Engineer: The target is a bacterial type II toxin-antitoxin system toxin of the RelE/ParE family: MSWRVEVGRDAKKELARLPASAQKRVARAILSLEVDPCPSGCKKLRNRDGWRVRVGDYRILYFADKPARRINVGVIAHRKDIYRK

The starting antibody Fv, numbered sequentially along each chain, is: VH: EVQLQESGPSLVKPSQTLSLTCSVTGDSLRDLIVSWIRKFPGNKLEYMGYIFNHILQHYHPSLKSRISITRDTSKNQHYLQLSSVTTEDTATYYCANDDFEYWGEGTLVTVSA VL: DIVLTQSPATLSVTPGDSVSLSCRASQSVNNYLHWYQQKSHESPRLLIKYASTSVSGIPSRFSGSGSGTDFTLSINSVETEDFGMYFCQQSSVSQVTFGGGTKLEIK

Analyst: Every structure and every effect on binding discussed here is computed, not measured.

Engineer: What does H:I33T do in the heavy chain's CDR-H1?

Analyst: It is predicted to improve binding. H:I33 rests against the target's K24, while the smaller threonine has no lasting contact, and the salt bridge between H:R30 and the target's E34 also goes. Those losses don't explain the gain, though a polar residue may be a better neighbour for lysine. This design becomes the reference.

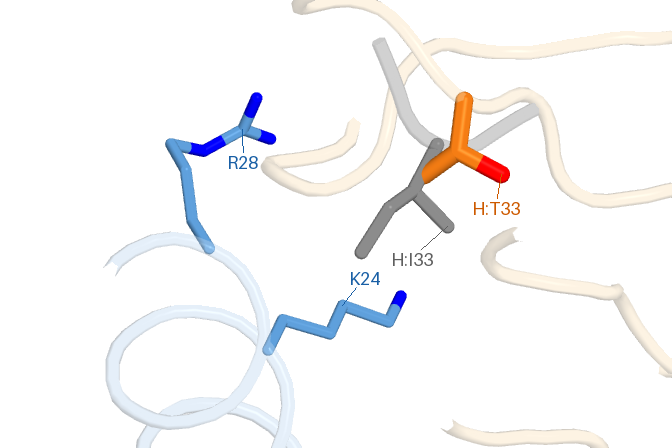
H:I33T beside the target's K24 and R28, with the old side chain gray, the new one orange and target residues blue. Here and below, any dashes link polar atoms that lie close in one sampled model; the text goes by what most predictions agree on, which may be fewer bonds.

Engineer: And L:S94A, in the light chain's CDR-L3?

Analyst: Computed binding goes down. The serine hydrogen-bonds to the target's Q23, whereas alanine only grazes A20 and Q23. Removing the hydroxyl probably accounts for the drop, and the serine stays.

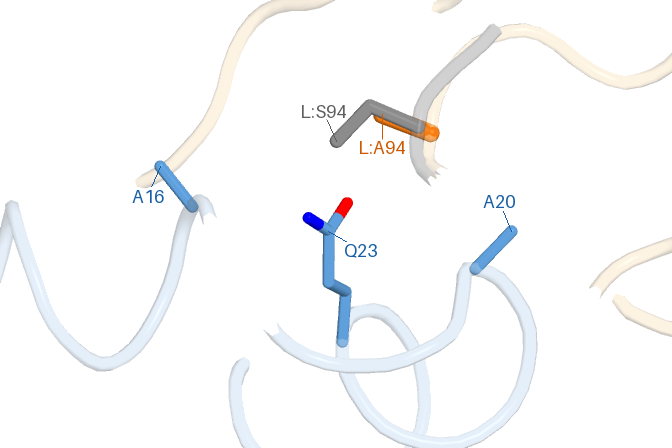
L:S94A with the target's A16, A20 and Q23.

Engineer: How does L:Y50V fare in CDR-L2?

Analyst: It underperforms in silico. The tyrosine lies against S21 in the target's helix, and valine, apparently too short, makes no persistent contact. The reference keeps its tyrosine.

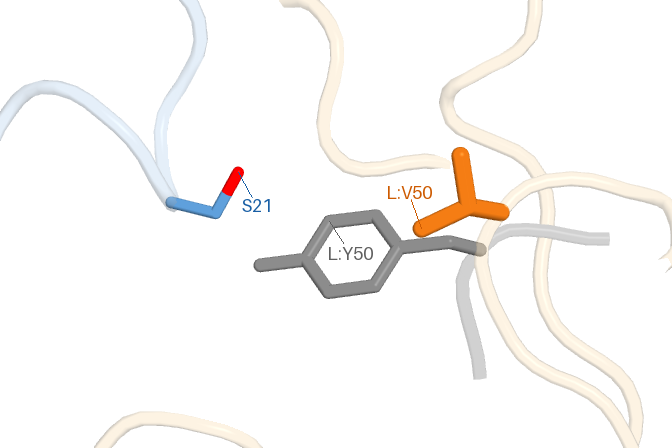
L:Y50V with the target's S21.

Engineer: What about L:S91T in CDR-L3?

Analyst: Computed binding is about the same. Threonine preserves the backbone-to-backbone hydrogen bond with the target's A20 and the hydrogen bond to S21. It adds a backbone bond to S21, and L:Y32 now touches that residue too, but these extras bring no clear benefit. The mutation is not adopted.

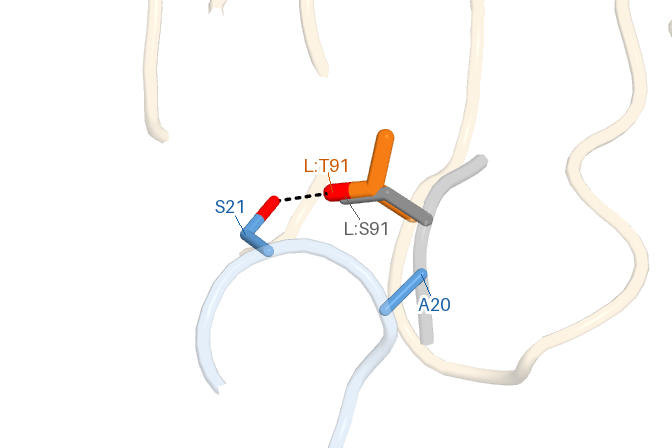
L:S91T with the target's A20 and S21.

Engineer: What happens with H:D98Q in CDR-H3?

Analyst: It is predicted to impair binding severely. The aspartate forms a salt bridge with the target's R28, leans on K24 and makes a backbone hydrogen bond to it. With glutamine, the complex cannot be placed reliably, so its contacts are unknown. Losing the negative charge beside these basic residues is a likely cause. H:D98 remains.

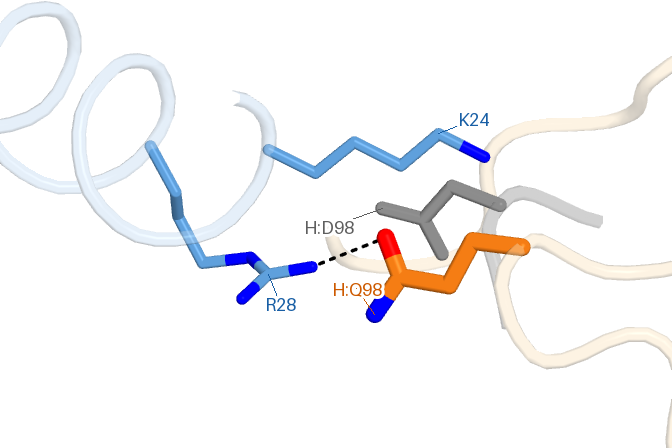
H:D98Q with the target's K24 and R28.

Engineer: And H:F52V in CDR-H2?

Analyst: That design outperforms the reference in silico. Phenylalanine and valine both sit against A27, R28 and L31 on the target's helix. With the partners unchanged, the inference is that a compact, branched side chain fits this surface more comfortably than a ring. The new reference is H:I33T+H:F52V.

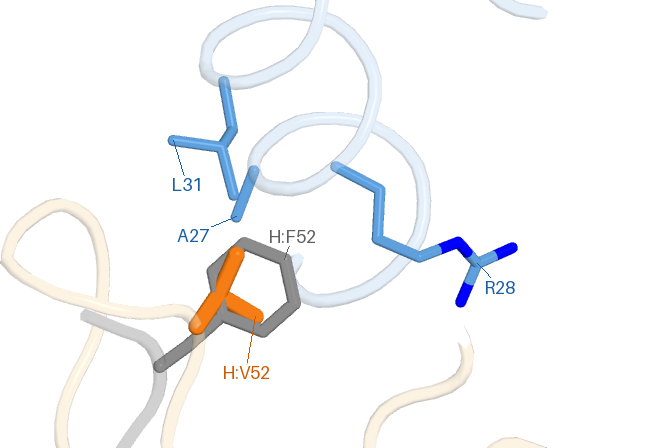
H:F52V with the target's A27, R28 and L31.

Engineer: What does L:Y50R do?

Analyst: Computed binding falls sharply. In the current reference, the tyrosine hydrogen-bonds to the target's S21, while the arginine design yields no trustworthy arrangement of the complex. A positive charge near R25 may be repelled, and both valine and arginine give up the ring and hydroxyl that seem to suit this spot. The tyrosine stays.

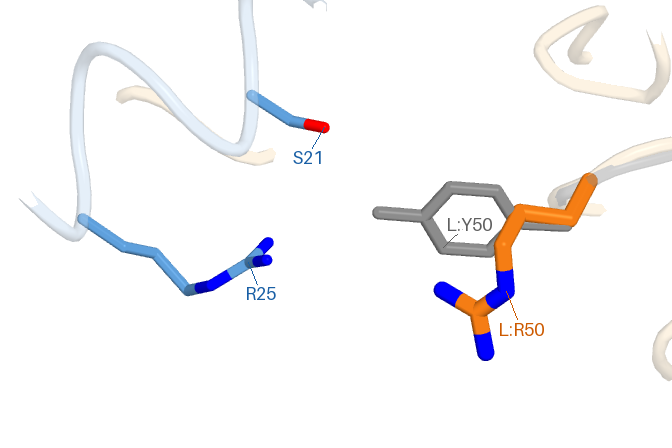
L:Y50R laid onto the earlier design's pose, with the target's S21 and R25.

Engineer: How about H:N53D in CDR-H2?

Analyst: It is predicted to boost binding. Asparagine and aspartate both lie against the target's L31, and no new salt bridge appears, so direct contacts don't explain it. The added negative charge may complement the lysine- and arginine-rich helix from a distance. The reference is now H:I33T+H:F52V+H:N53D.

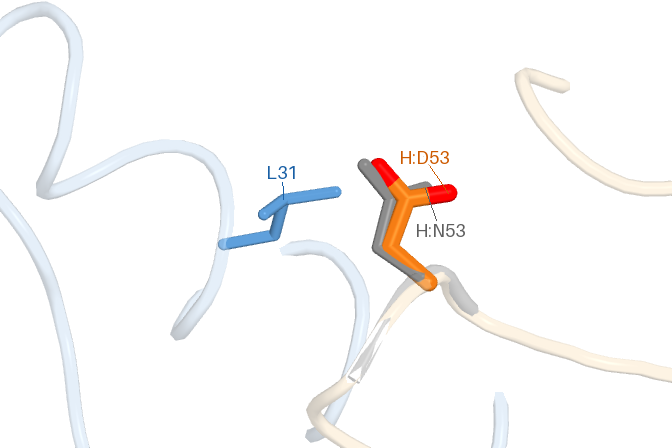
H:N53D with the target's L31.

Engineer: What comes of H:Y50E, in the same loop?

Analyst: It underperforms by a wide margin in silico. The tyrosine hydrogen-bonds to the target's Q23 and lies along K24. Glutamate still touches K24 and forms a salt bridge with it, and H:L56 gains contact there too. However, the Q23 bond is gone, as is the hydrogen bond from H:S35 to K24. A charge pair seems a poor substitute for the ring and that polar network, so the mutation is dropped.

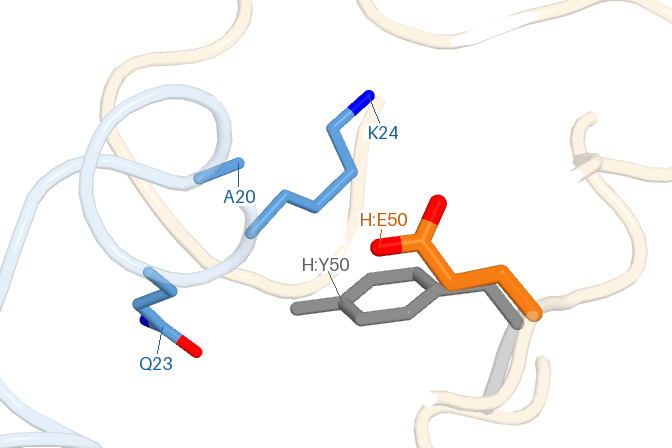
H:Y50E with the target's A20, Q23 and K24.

Engineer: What does L:S91T do on the current reference?

Analyst: Computed binding is again essentially unchanged. Both residues bond through their backbone to that of the target's A20, which probably explains why an extra methyl group matters little. Serine is retained.

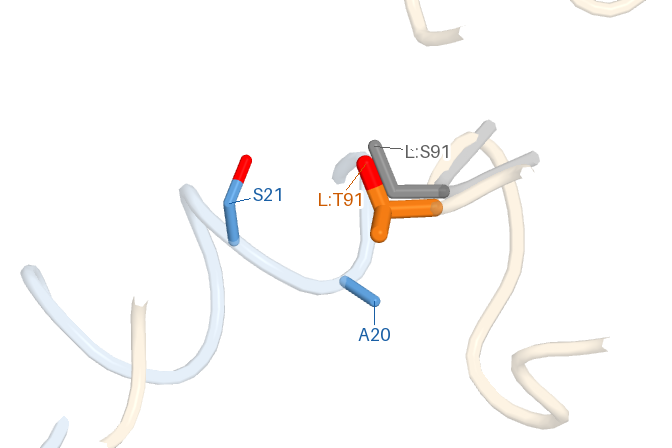
L:S91T on the updated reference, with the target's A20 and S21.

Engineer: And H:V52M?

Analyst: It is predicted to diminish binding greatly. Methionine keeps valine's contacts with the target's A27, R28 and L31 and also reaches K24. Since valine also does better than phenylalanine, the site seems to favor a short side chain, with extra reach perhaps crowding the helix. H:V52 stays.

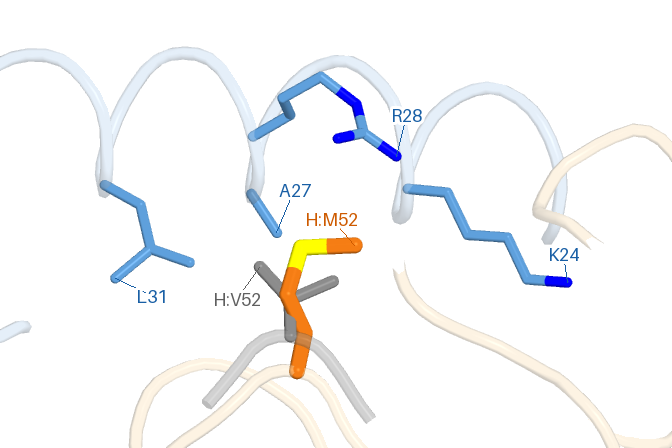
H:V52M with the target's K24, A27, R28 and L31.

Engineer: How does H:L29V fare in CDR-H1?

Analyst: It performs on a par with the reference in silico. Neither residue is in sustained contact with the target, and the loop seems to tolerate the smaller hydrophobic side chain. The reference is left as it is.

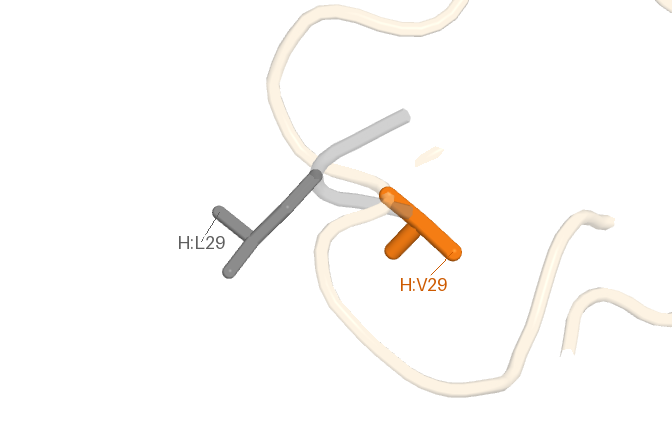
H:L29V, with no target residue near enough to be drawn.

Engineer: What about L:Q95N in CDR-L3?

Analyst: Computed binding goes down. Neither side chain steadily touches the target, but L:Y50 loses its hydrogen bond to S21 and L:S94 loses its bond to Q23, while H:H58 picks one up with Q23. The glutamine may therefore help position the residues that do make contact, and it is kept.

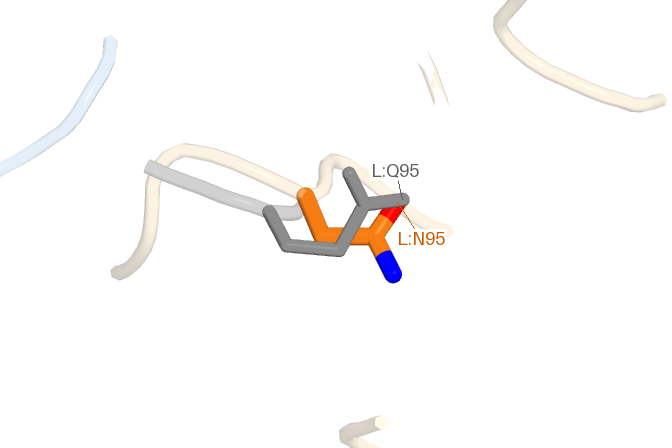
L:Q95N, with no target residue within drawing range.

Engineer: And H:H54Y in CDR-H2?

Analyst: This mutation is predicted to impair binding. Histidine rests on R4 and hydrogen-bonds to the backbone of V5, both in a target strand. Tyrosine turns to the helix instead, touching L31 and E34 and hydrogen-bonding to the latter. The strand contacts appear to be worth more, and histidine remains.

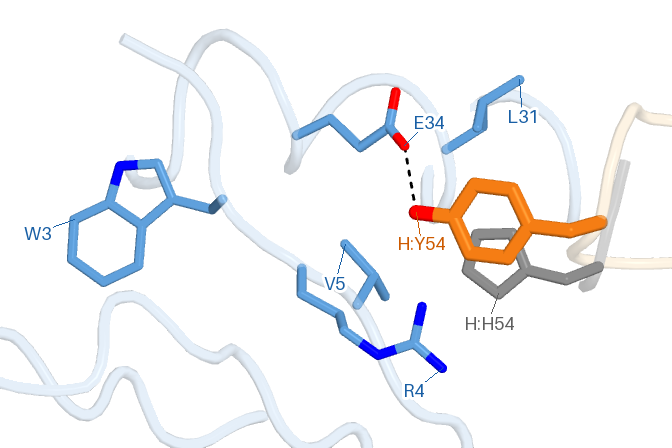
H:H54Y with the target's W3, R4, V5, L31 and E34.

Engineer: What is the effect of L:S91K?

Analyst: Computed binding drops steeply. The backbone hydrogen bond to the target's A20 gives way to a glancing contact, and L:Y50 loses its bond to S21. A new salt bridge between H:D98 and K24 does not compensate. Given that threonine is tolerated, lysine is probably too long or too positive to sit against the helix here. Serine stays.

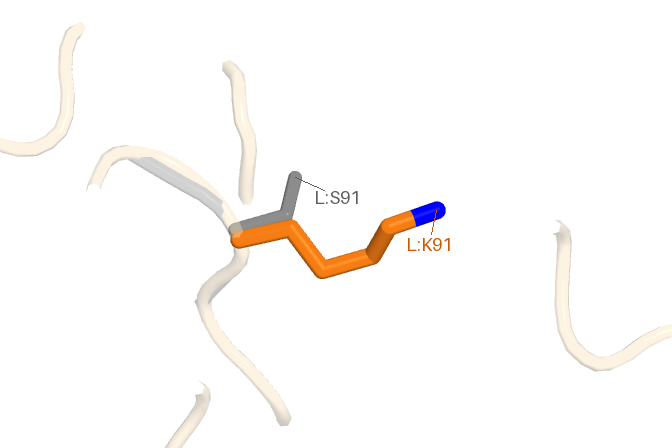
L:S91K with the old binder laid onto the new pose and no target residue close enough to be drawn.

Engineer: How does H:H54K compare?

Analyst: It underperforms the reference in silico. Lysine keeps the hydrogen bond to the target's V5 backbone and adds a salt bridge with E34, but histidine's snug contact with R4 becomes a close approach of like charges. Both replacements here gain E34 and lose the packing on R4, suggesting that this is a poor trade. Histidine is kept.

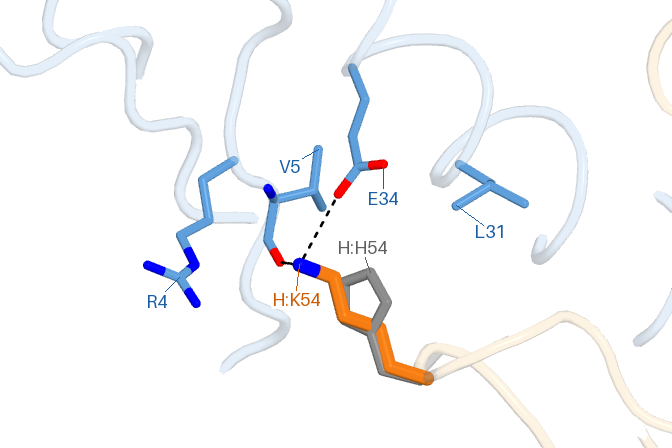
H:H54K with the target's R4, V5, L31 and E34.

Engineer: And H:D98Y?

Analyst: It is predicted to diminish binding. Tyrosine keeps the backbone hydrogen bond to the target's K24 and spreads across K24, R25 and R28, but cannot form the salt bridge with R28. That broader contact may be why it suffers less than glutamine, yet both results point to a need for negative charge. The aspartate stays.

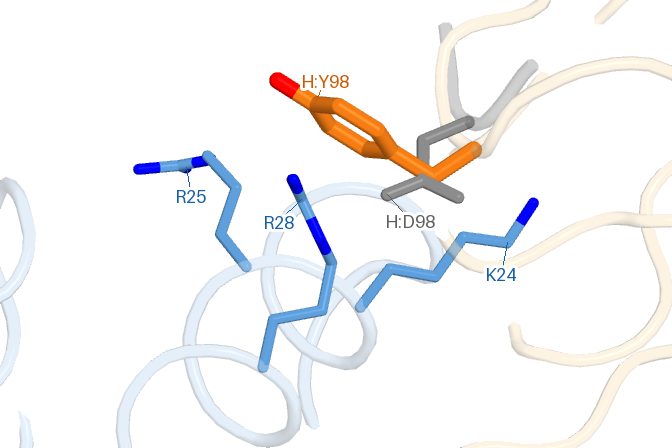
H:D98Y with the target's K24, R25 and R28.

Engineer: Which design is best overall?

Analyst: H:I33T+H:F52V+H:N53D, which far outperforms the starting antibody in silico and has a confidently modelled interface. Its sequence is: VH: EVQLQESGPSLVKPSQTLSLTCSVTGDSLRDLTVSWIRKFPGNKLEYMGYIVDHILQHYHPSLKSRISITRDTSKNQHYLQLSSVTTEDTATYYCANDDFEYWGEGTLVTVSA VL: DIVLTQSPATLSVTPGDSVSLSCRASQSVNNYLHWYQQKSHESPRLLIKYASTSVSGIPSRFSGSGSGTDFTLSINSVETEDFGMYFCQQSSVSQVTFGGGTKLEIK

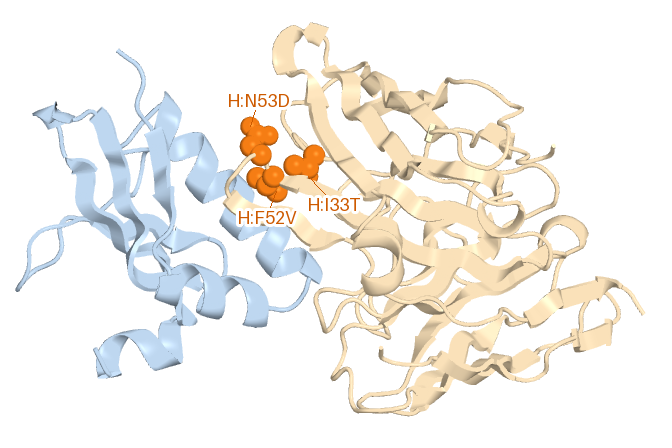
The whole final complex, with the target pale blue, the binder pale orange and side chains that differ from the start as orange spheres.

Engineer: What does this target want from a binder?

Analyst: The predictions favor a close fit along its basic helix. H:D98 supplies an acid for R28, and aspartate is also preferred at H:53. The target's K24 is held by the ring of H:Y50 and hydrogen bonds from H:S35 and H:Y47, with threonine favored over isoleucine nearby at H:33. The hydrophobic surface around A27 and L31 suits a compact valine at H:52, alongside H:I55 and H:L56, while histidine at H:54 fits the strand at R4 and V5.

On the light chain, the predictions favor tyrosine at L:50 for S21, a serine hydroxyl at L:94 for Q23, a small residue at L:91 for the backbone bond to A20, and a supporting glutamine at L:95. They argue against positive charge at L:50, L:91 or H:54, larger side chains at H:52, neutralizing H:D98, and giving up established packing or hydrogen bonds for a new salt bridge.